The target was a *Vibrio breoganii* protein containing an antitoxin Xre/MbcA/ParS-like toxin-binding domain.

Target sequence: MRSIGDITPVQAQVSLKVSLNIFEKWQLTDTEKLNLLGLDSVSDLGLMVAGLVMVREDVLTRVSYVLQVHRHLRSLFSEDASVYGWVKKPNDHPLFRGRTAVEYIGVGGVDRLARVVSVLRSYVDAQPAVTFVG

Starting minibinder, 93 residues: SIKAELEDLVEGAANSKNPAKIQFLLLVLEVQIDEYLKRGADRKENRKVFAEFVGDLKEFRKRLIAALDKIDPKNMDSDDLKIVKDIKKKAAQ

Folding the sequences together gives this model.
């Protein structure tokens, strides 16, 4: 992922809020949300959402990957249950080895989140170019 | 409101020279477009309001994609050029 370092505070705040709406639909716990964003406390997250503390660039990188995960899932699945349920579904792909994507990411660095994006992108790239010819 | 925040987001980015920033903001807009299309399908009493907002978000998306045309390719590295190519490919679909 290329650096997005020119993001304004308002742009950062909006993007964080959008990713949190996705997290709610994924039914993540507070611990899981913090782990995906690389944050230590719900209090810190709350301050960033309120615009009282700047959203760090490392958090925005994770937000970008979350948005890409969601976009790829939207490309792969037509039903909301499949789109929003995927990250918590046990997965036998060699990367996950029976863990869910959320479990695989765990408290790991941003590189695990990036690998989840790459797996999903590979599925998107494998789809037929003309899925619904008019 | 989130519409006002997204409008400010687009106005601030319309002259961006950073393709990665434009890509990130497009991801945000695309998620919101999908969200409000779903809300319009689920909440019939608010369908007109959501459809108008989706139209606004699509216009914002169009302006961000057009911003790529303002960036001189000589000022782009290989990663920037890949980002522009990917955005243009998806926009043509």
């Amino acid at each position: 992922m290329r650096s997005i370092g020119d993001i304004t505070p308002v742009q950062a705040q909006v993007s964080l809020k959008v990713s949190l709406n996705i997290f709610e639909k994924w039914q993540l716990t507070d611990t899981e949300k913090l782990n995906l964003l690389g944050l230590d406390s719900v209090s810190d997250l709350g301050l960033m959402v309120a615009g009282l503390v700047m959203v760090r660039e490392d958090v925005l990188t994770r937000v970008s990957y979350v948005l890409q995960v969601h976009r790829h899932l939207r490309s792969l699945f037509s039903e909301d249950a499949s789109v929003y349920g995927w990250v918590k579904k046990p997965n036998d792909h060699p990367l996950f080895r029976g863990r869910t994507a959320v479990e695989y990411i765990g408290v790991g660095g941003v590189d695990r989140l990036a690998r989840v994006v790459s797996v999903l992108r590979s599925y998107v790239d494998a789809q037929p170019a003309v899925t619904f010819v008019g | 409101s989130i519409k006002a925040e997204l409008e400010d987001l687009v106005e601030g980015a319309a002259n961006s020279k950073n393709p990665a920033k434009i890509q990130f903001l497009l991801l945000v807009l695309e998620v919101q477009i999908d969200e409000y299309l779903k809300r319009g399908a689920d909440r019939k009493e608010n369908r007109k309001v959501f459809a108008e907002f989706v139209g606004d978000l699509k216009e914002f998306r169009k302006r961000l994609i057009a911003a790529l045309d303002k960036i001189d390719p000589k000022n782009m590295d290989s990663d920037d050029l890949k980002i522009v190519k990917d955005i243009k490919k998806k926009a043509a679909q």

The site comprised the target's N-terminal loop (R2 to I7) and a helical surface, where hydrophobic V14, V18, I22 and L67 lay near charged K17, K25, R71 and R74. The binder met it mainly through helix 2, with help from helices 1 and 4. All structures and effects on binding were computed by a prediction model, not measured. Below, target residues are labelled as such, and all others belong to the binder.

## Candidate 1: L9A

L9, in helix 1, packed against target Q11 and hydrogen-bonded to it through the backbone. With alanine here, the design far outperformed the start in silico and became the running best. A9 kept both interactions and added target V10, while D8 also reached target V10 and V28 reached target V18. The smaller side chain probably let the binder settle closer.

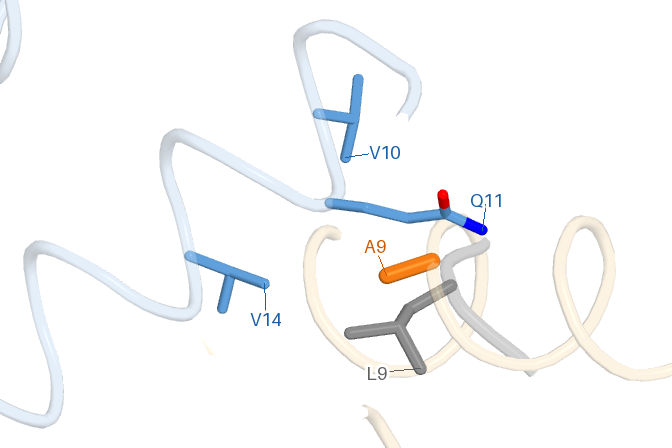
L9A beside target V10, Q11 and V14, with the old side chain in gray, the new one in orange and target residues in blue. In every panel, a dashed line is a polar contact in that particular model; some don't hold up in repeat predictions, and the text doesn't count them.

## Candidate 2: Q23D/L27M/A41K

In helix 2, L27 lay against target S64, L67 and Q68, whereas Q23 and A41 had no consistent partner. The predicted effect was positive, and all three substitutions were carried forward. D23 formed a salt bridge with target R71, M27 packed against target L67, Q68 and R71, and K41 had no steady contact in this model. Pairing the arginine with a carboxylate and a flexible hydrophobic neighbor plausibly helped, although no substitution could be credited alone.

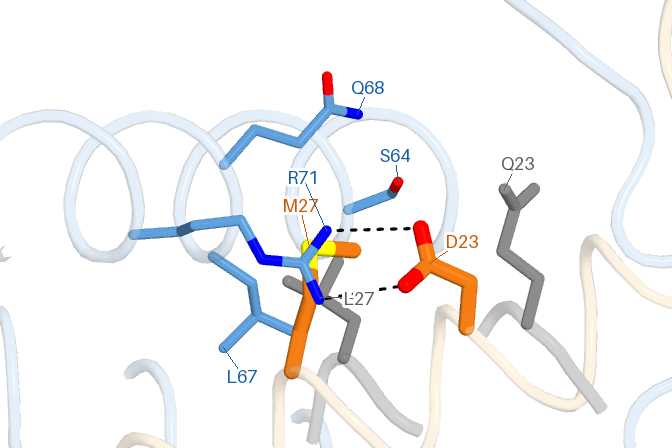
L27M and Q23D with target S64, L67, Q68 and R71.

## Candidate 3: K38E

K38, in helix 2, rested against target D80. Reversing its charge made no appreciable difference in the prediction, and the running best stood. E38 bridged to target K25 but sat near the like-charged target D80, so attraction and repulsion may have cancelled.

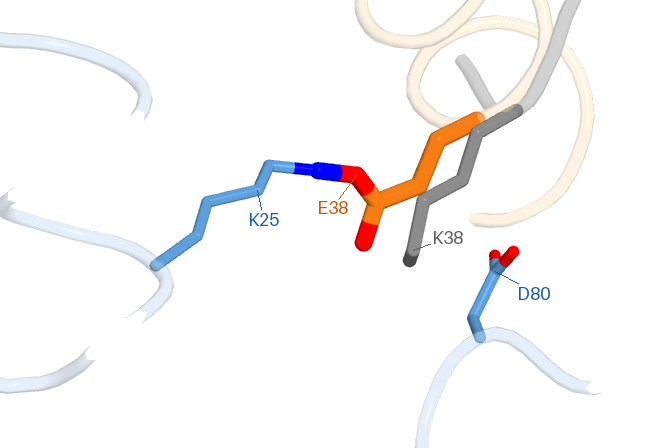
K38E with target K25 and D80.

## Candidate 4: I65V

I65, in helix 3, had no steady target contact. Valine was predicted to be harmless but offered no gain, so it was not kept. It too lay away from the interface.

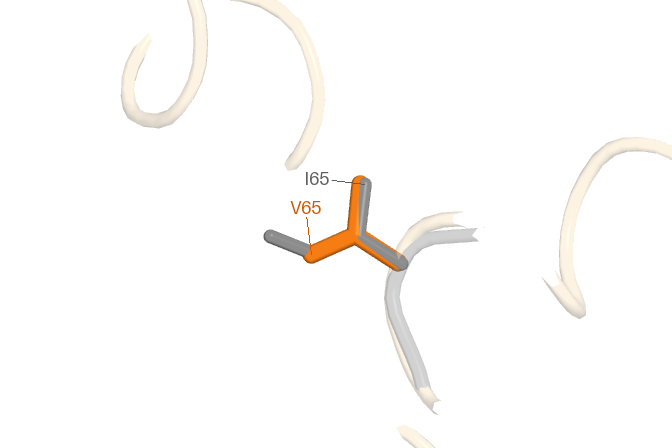
I65V, with no target residue close enough to be drawn.

## Candidate 5: E35K

E35, in helix 2, formed a salt bridge with target K25. The lysine variant came out level in the prediction and was set aside. K35 only grazed target N21 and K25, but K38 gained a bridge to target D80, perhaps offsetting the loss.

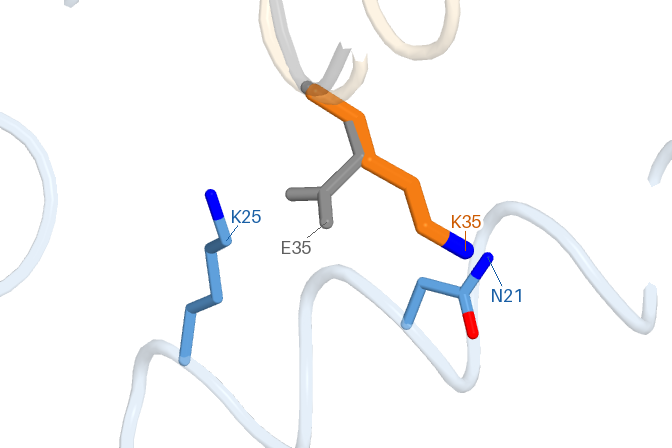
E35K with target N21 and K25.

## Candidate 6: E5A/V28W/D86E

E5 in helix 1 and D86 in helix 4 formed salt bridges with target K17 and R121, respectively, while V28 in helix 2 packed against target S15 and V18. This candidate underperformed badly in silico and was dropped. The model could not place it with confidence, so no new contacts could be read. Tryptophan may have been too large for the middle of the interface, but the other substitutions could also have contributed.

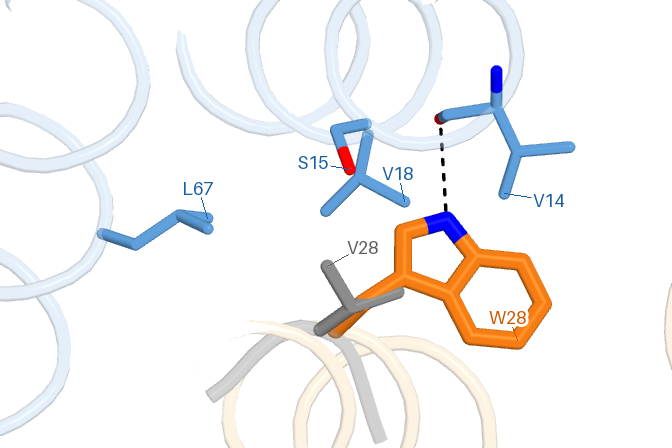
V28W with target V14, S15, V18 and L67.

## Candidate 7: K90E

K90, in helix 4, sat near the like-charged target R71. Glutamate was computed to be neutral and was not adopted. E90 found no regular partner, suggesting that the original repulsion had cost little.

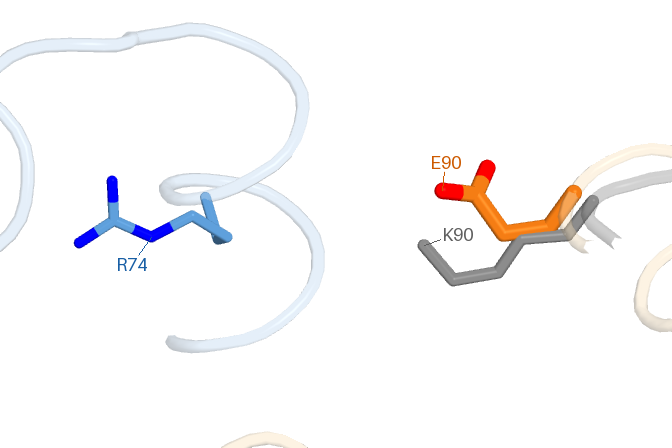
K90E with target R74.

## Candidate 8: V31A

V31, in helix 2, packed against target V18, I22 and H70. The alanine variant came out ahead in the prediction and became the running best. A31 retained only target I22, but Q32 gained a hydrogen bond to target N21, E35 packed against that same residue, and K38 met target K25. Trimming the valine apparently let this stretch of helix engage more closely.

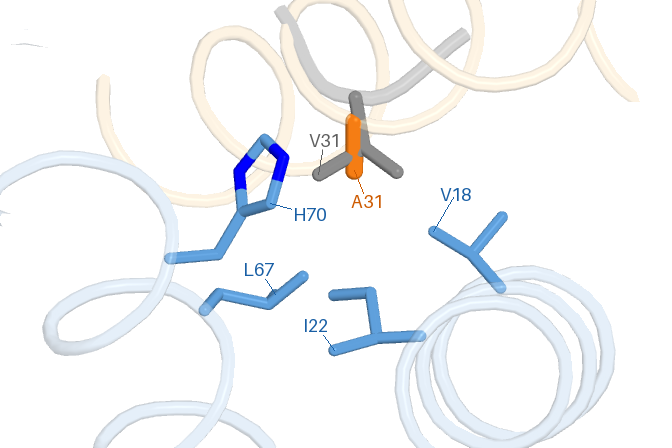
V31A with target V18, I22, L67 and H70.

## Candidate 9: D8N

D8, in helix 1, only brushed target V10. Removing its charge left predicted binding about the same, and aspartate stayed. N8 packed against target V10, a peripheral contact that seemed to matter little.

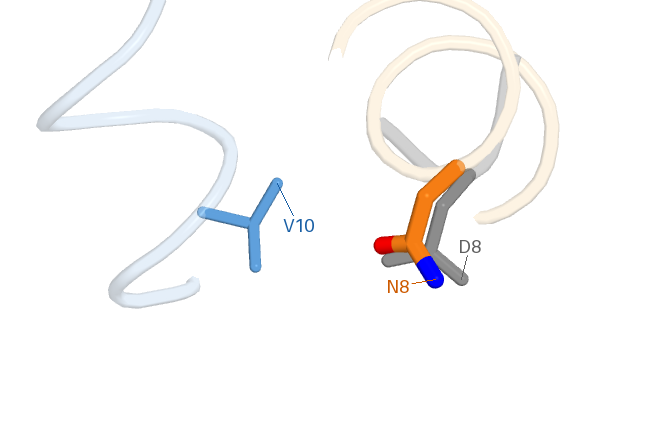
D8N with target V10.

## Candidate 10: D69E

D69, in helix 3, had no lasting contact with the target. Lengthening it had no clear predicted effect, so the running best stood. E69 did not engage the target either, and a bridge regained between D77 and target R2 brought no evident benefit.

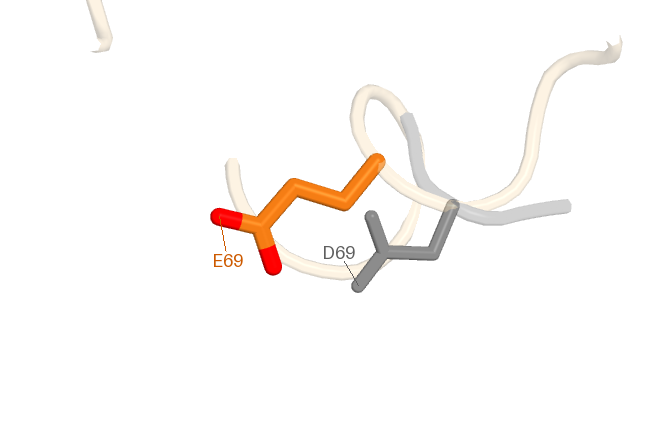
D69E, with no target residue near enough to show.

## Candidate 11: V28A

V28 sat against target S15 and V18. Alanine was predicted to be harmless, though no better, and was not retained. A28 still touched target V18, so a small side chain appeared sufficient here.

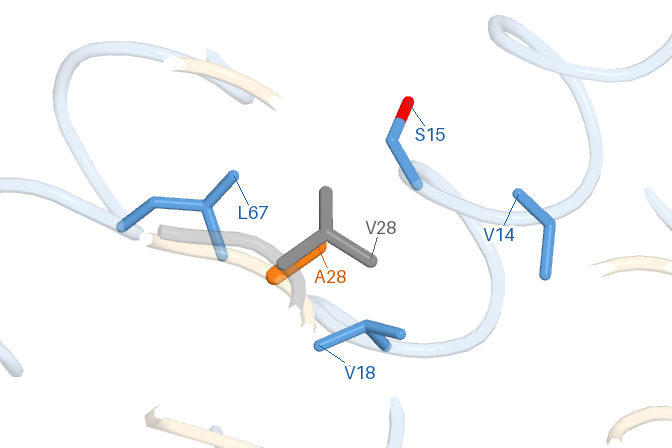
V28A with target V14, S15, V18 and L67.

## Candidate 12: A9V/Q32T/E35K

A9 contacted target Q11, Q32 engaged target V18 and N21, and E35 met target N21 and K25. The combination was computed to be strongly unfavorable and was discarded. V9 kept its contacts, but T32 lost the hydrogen bond and scarcely reached target V18. K35 lost its salt bridge, as did E5. Since E35K had been neutral alone on an earlier background, bulk at position 9 or shortening at 32 seemed the likelier cause, though neither was isolated.

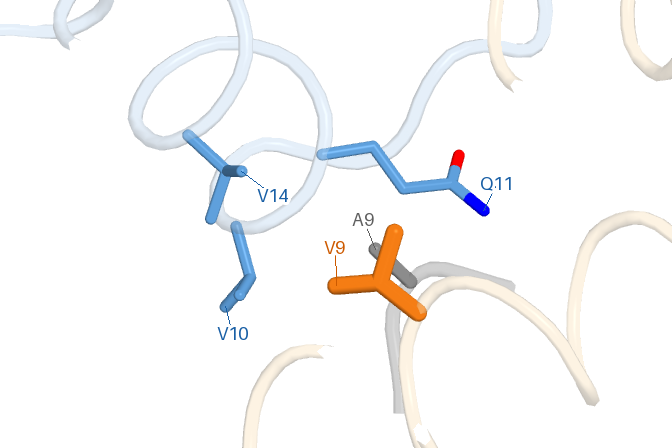
A9V with target V10, Q11 and V14.

## Candidate 13: A20N

A20, early in helix 2, packed against target I4. Asparagine performed about equally in silico and was not kept. N20 preserved the contact, suggesting some spare room beside the target's loop.

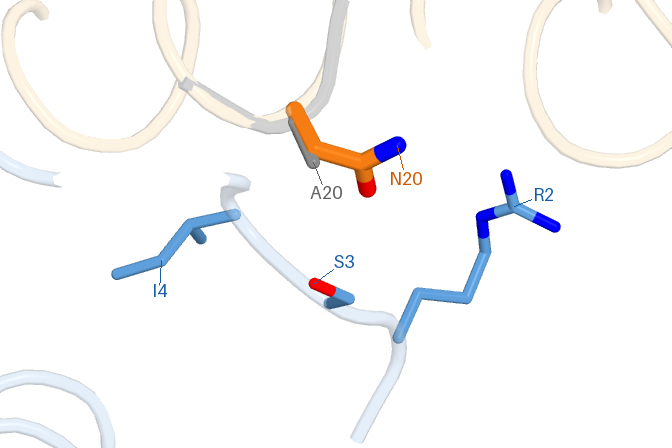
A20N with target R2, S3 and I4.

## Candidate 14: D23Y

D23 formed a salt bridge with target R71. The predicted effect of tyrosine was strongly negative, and aspartate was retained. Y23 hydrogen-bonded to the arginine and packed against it, but Q32 and E35 lost their contacts with target N21. A neutral ring apparently could not replace the charge pair, and its bulk may have shifted the helix.

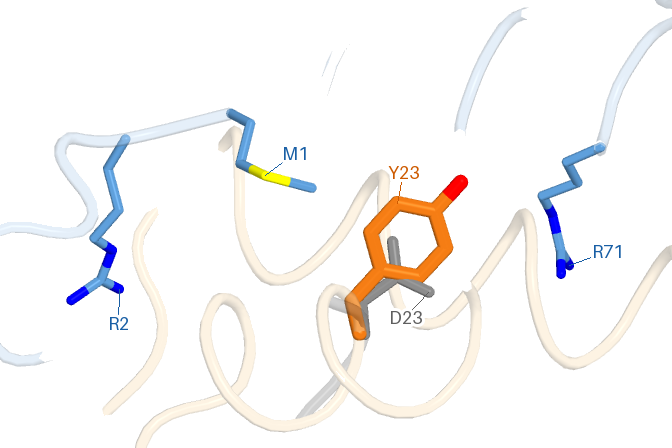
D23Y with target M1, R2 and R71.

## Candidate 15: A20G/D23S/E30M

In helix 2, A20 touched target I4, while D23 and E30 both bridged to target R71. This candidate came out far behind in the prediction and was rejected. G20 made only glancing contact, S23 had no steady partner, and M30 merely packed against the arginine. D34 picked up a bridge to target R71, apparently too little to replace the lost pairings, although glycine may also have loosened the helix.

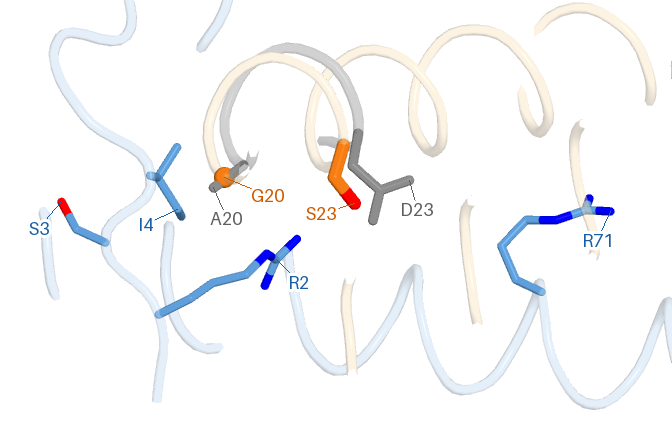
A20G and D23S with target R2, S3, I4 and R71.

## Candidate 16: A13P

A13, in helix 1, lightly touched target Q11. Proline was predicted to be very harmful and was not adopted. P13 made no steady contact, and both N18 and A20 lost target I4. Lacking a backbone amide hydrogen, proline probably distorted the helix and displaced the following loop.

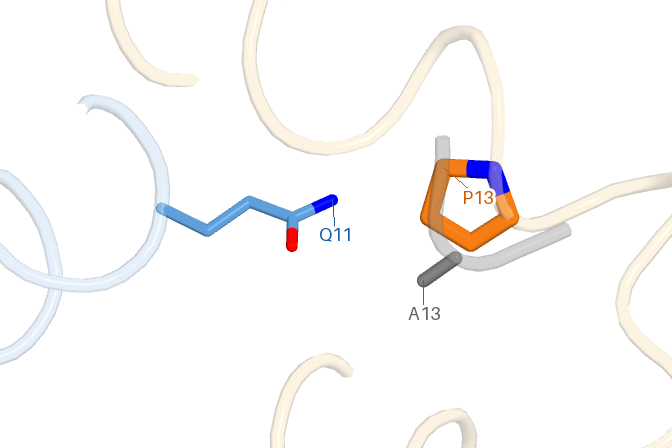
A13P with target Q11.

## Candidate 17: L6I

L6, in helix 1, packed against target V14. Its isomer was computed to be about equivalent, and leucine stayed. I6 made only slight contact with target V14, implying that snug packing here was not critical.

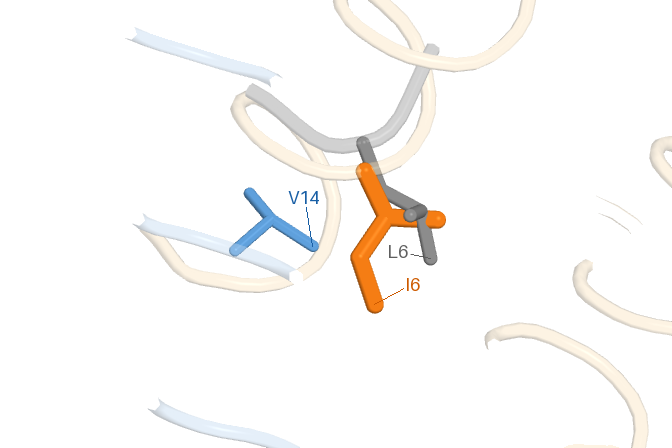
L6I with target V14.

## Candidate 18: L26F/M27Q/E35Q

In helix 2, L26 grazed target R71, M27 covered target L67, Q68 and R71, and E35 met target N21 and K25. The candidate fell far behind in the prediction, leaving the running best unchanged. F26 remained marginal, Q27 lost target Q68, and Q35 lost the salt bridge. Placing a polar amide against target L67 may have been costly, but the three effects could not be separated.

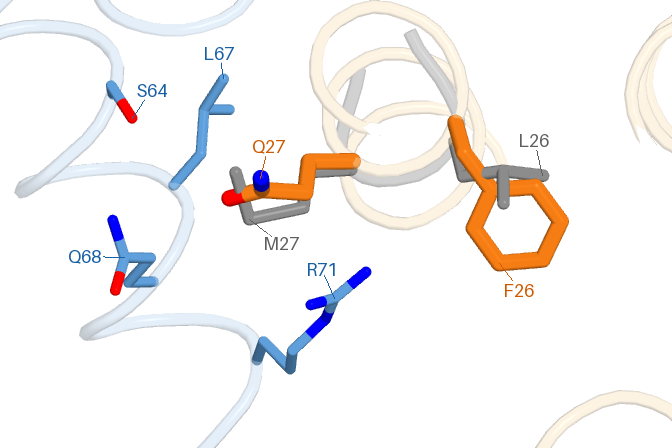
M27Q and L26F with target S64, L67, Q68 and R71.

## Candidate 19: N18Y

N18, in the loop before helix 2, hydrogen-bonded to the backbone of target I4. Tyrosine neither helped nor hurt appreciably in silico and was not kept. Y18 lost that bond and only skimmed target D6, while new helix 1 packing against target V14 and K17 may have compensated.

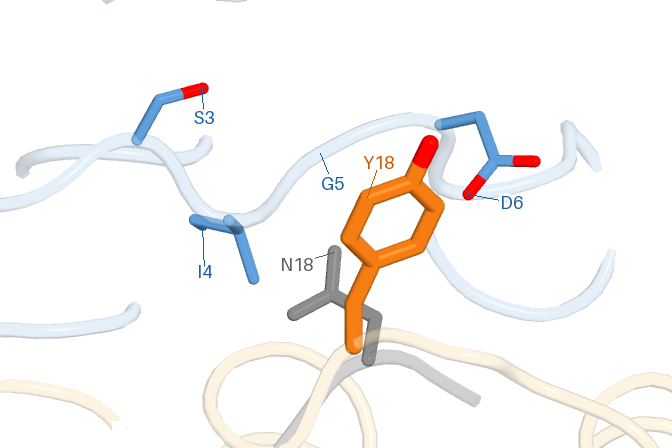
N18Y with target S3, I4, G5 and D6.

## What the predictions favored

Candidate 8 was the overall best, carrying L9A/Q23D/L27M/V31A/A41K. It far outperformed the start in silico, and its interface was modelled with confidence.

Final sequence: SIKAELEDAVEGAANSKNPAKIDFLLMVLEAQIDEYLKRGKDRKENRKVFAEFVGDLKEFRKRLIAALDKIDPKNMDSDDLKIVKDIKKKAAQ

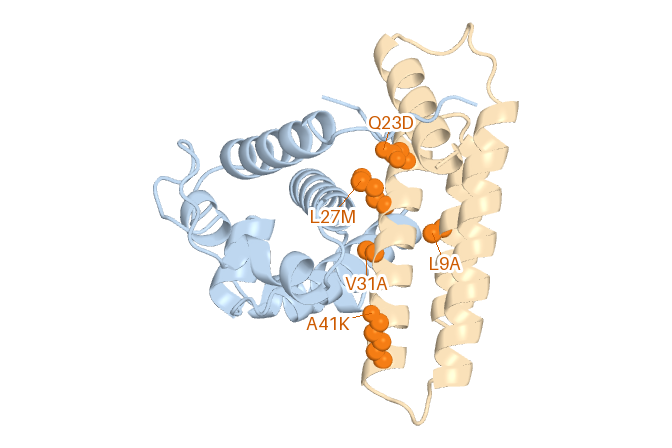
The whole final complex, with the target in pale blue, the binder in pale orange and side chains that differ from the start as orange spheres.

Helix 2 carried most of the modelled interface. F24, never varied, packed against target I4, I7, S15, S64 and L67, with M27 and V28 extending the hydrophobic core. The predictions favored alanine at position 9, facing target Q11, and at position 31, facing target I22. Position 28 accepted valine or alanine.

Around this core, the predictions favored acidic residues facing the target's basic ones, most clearly D23 opposite target R71. E30 shared that arginine, and E5, D34 and D86 paired with target K17, R74 and R121, respectively, although none was tested alone. Q32 supplied a hydrogen bond to target N21, and K41 bridged to target D80 in the final model. Single substitutions at positions 6, 8, 18, 20, 35, 38, 65, 69 and 90 had little predicted effect.

The clearest things to avoid were proline at position 13 and tyrosine in place of D23. Less certainly, since they appeared only in combinations, the predictions disfavored tryptophan at 28, valine at 9, threonine at 32, glutamine at 27 and the joint loss of the acids at 23 and 30.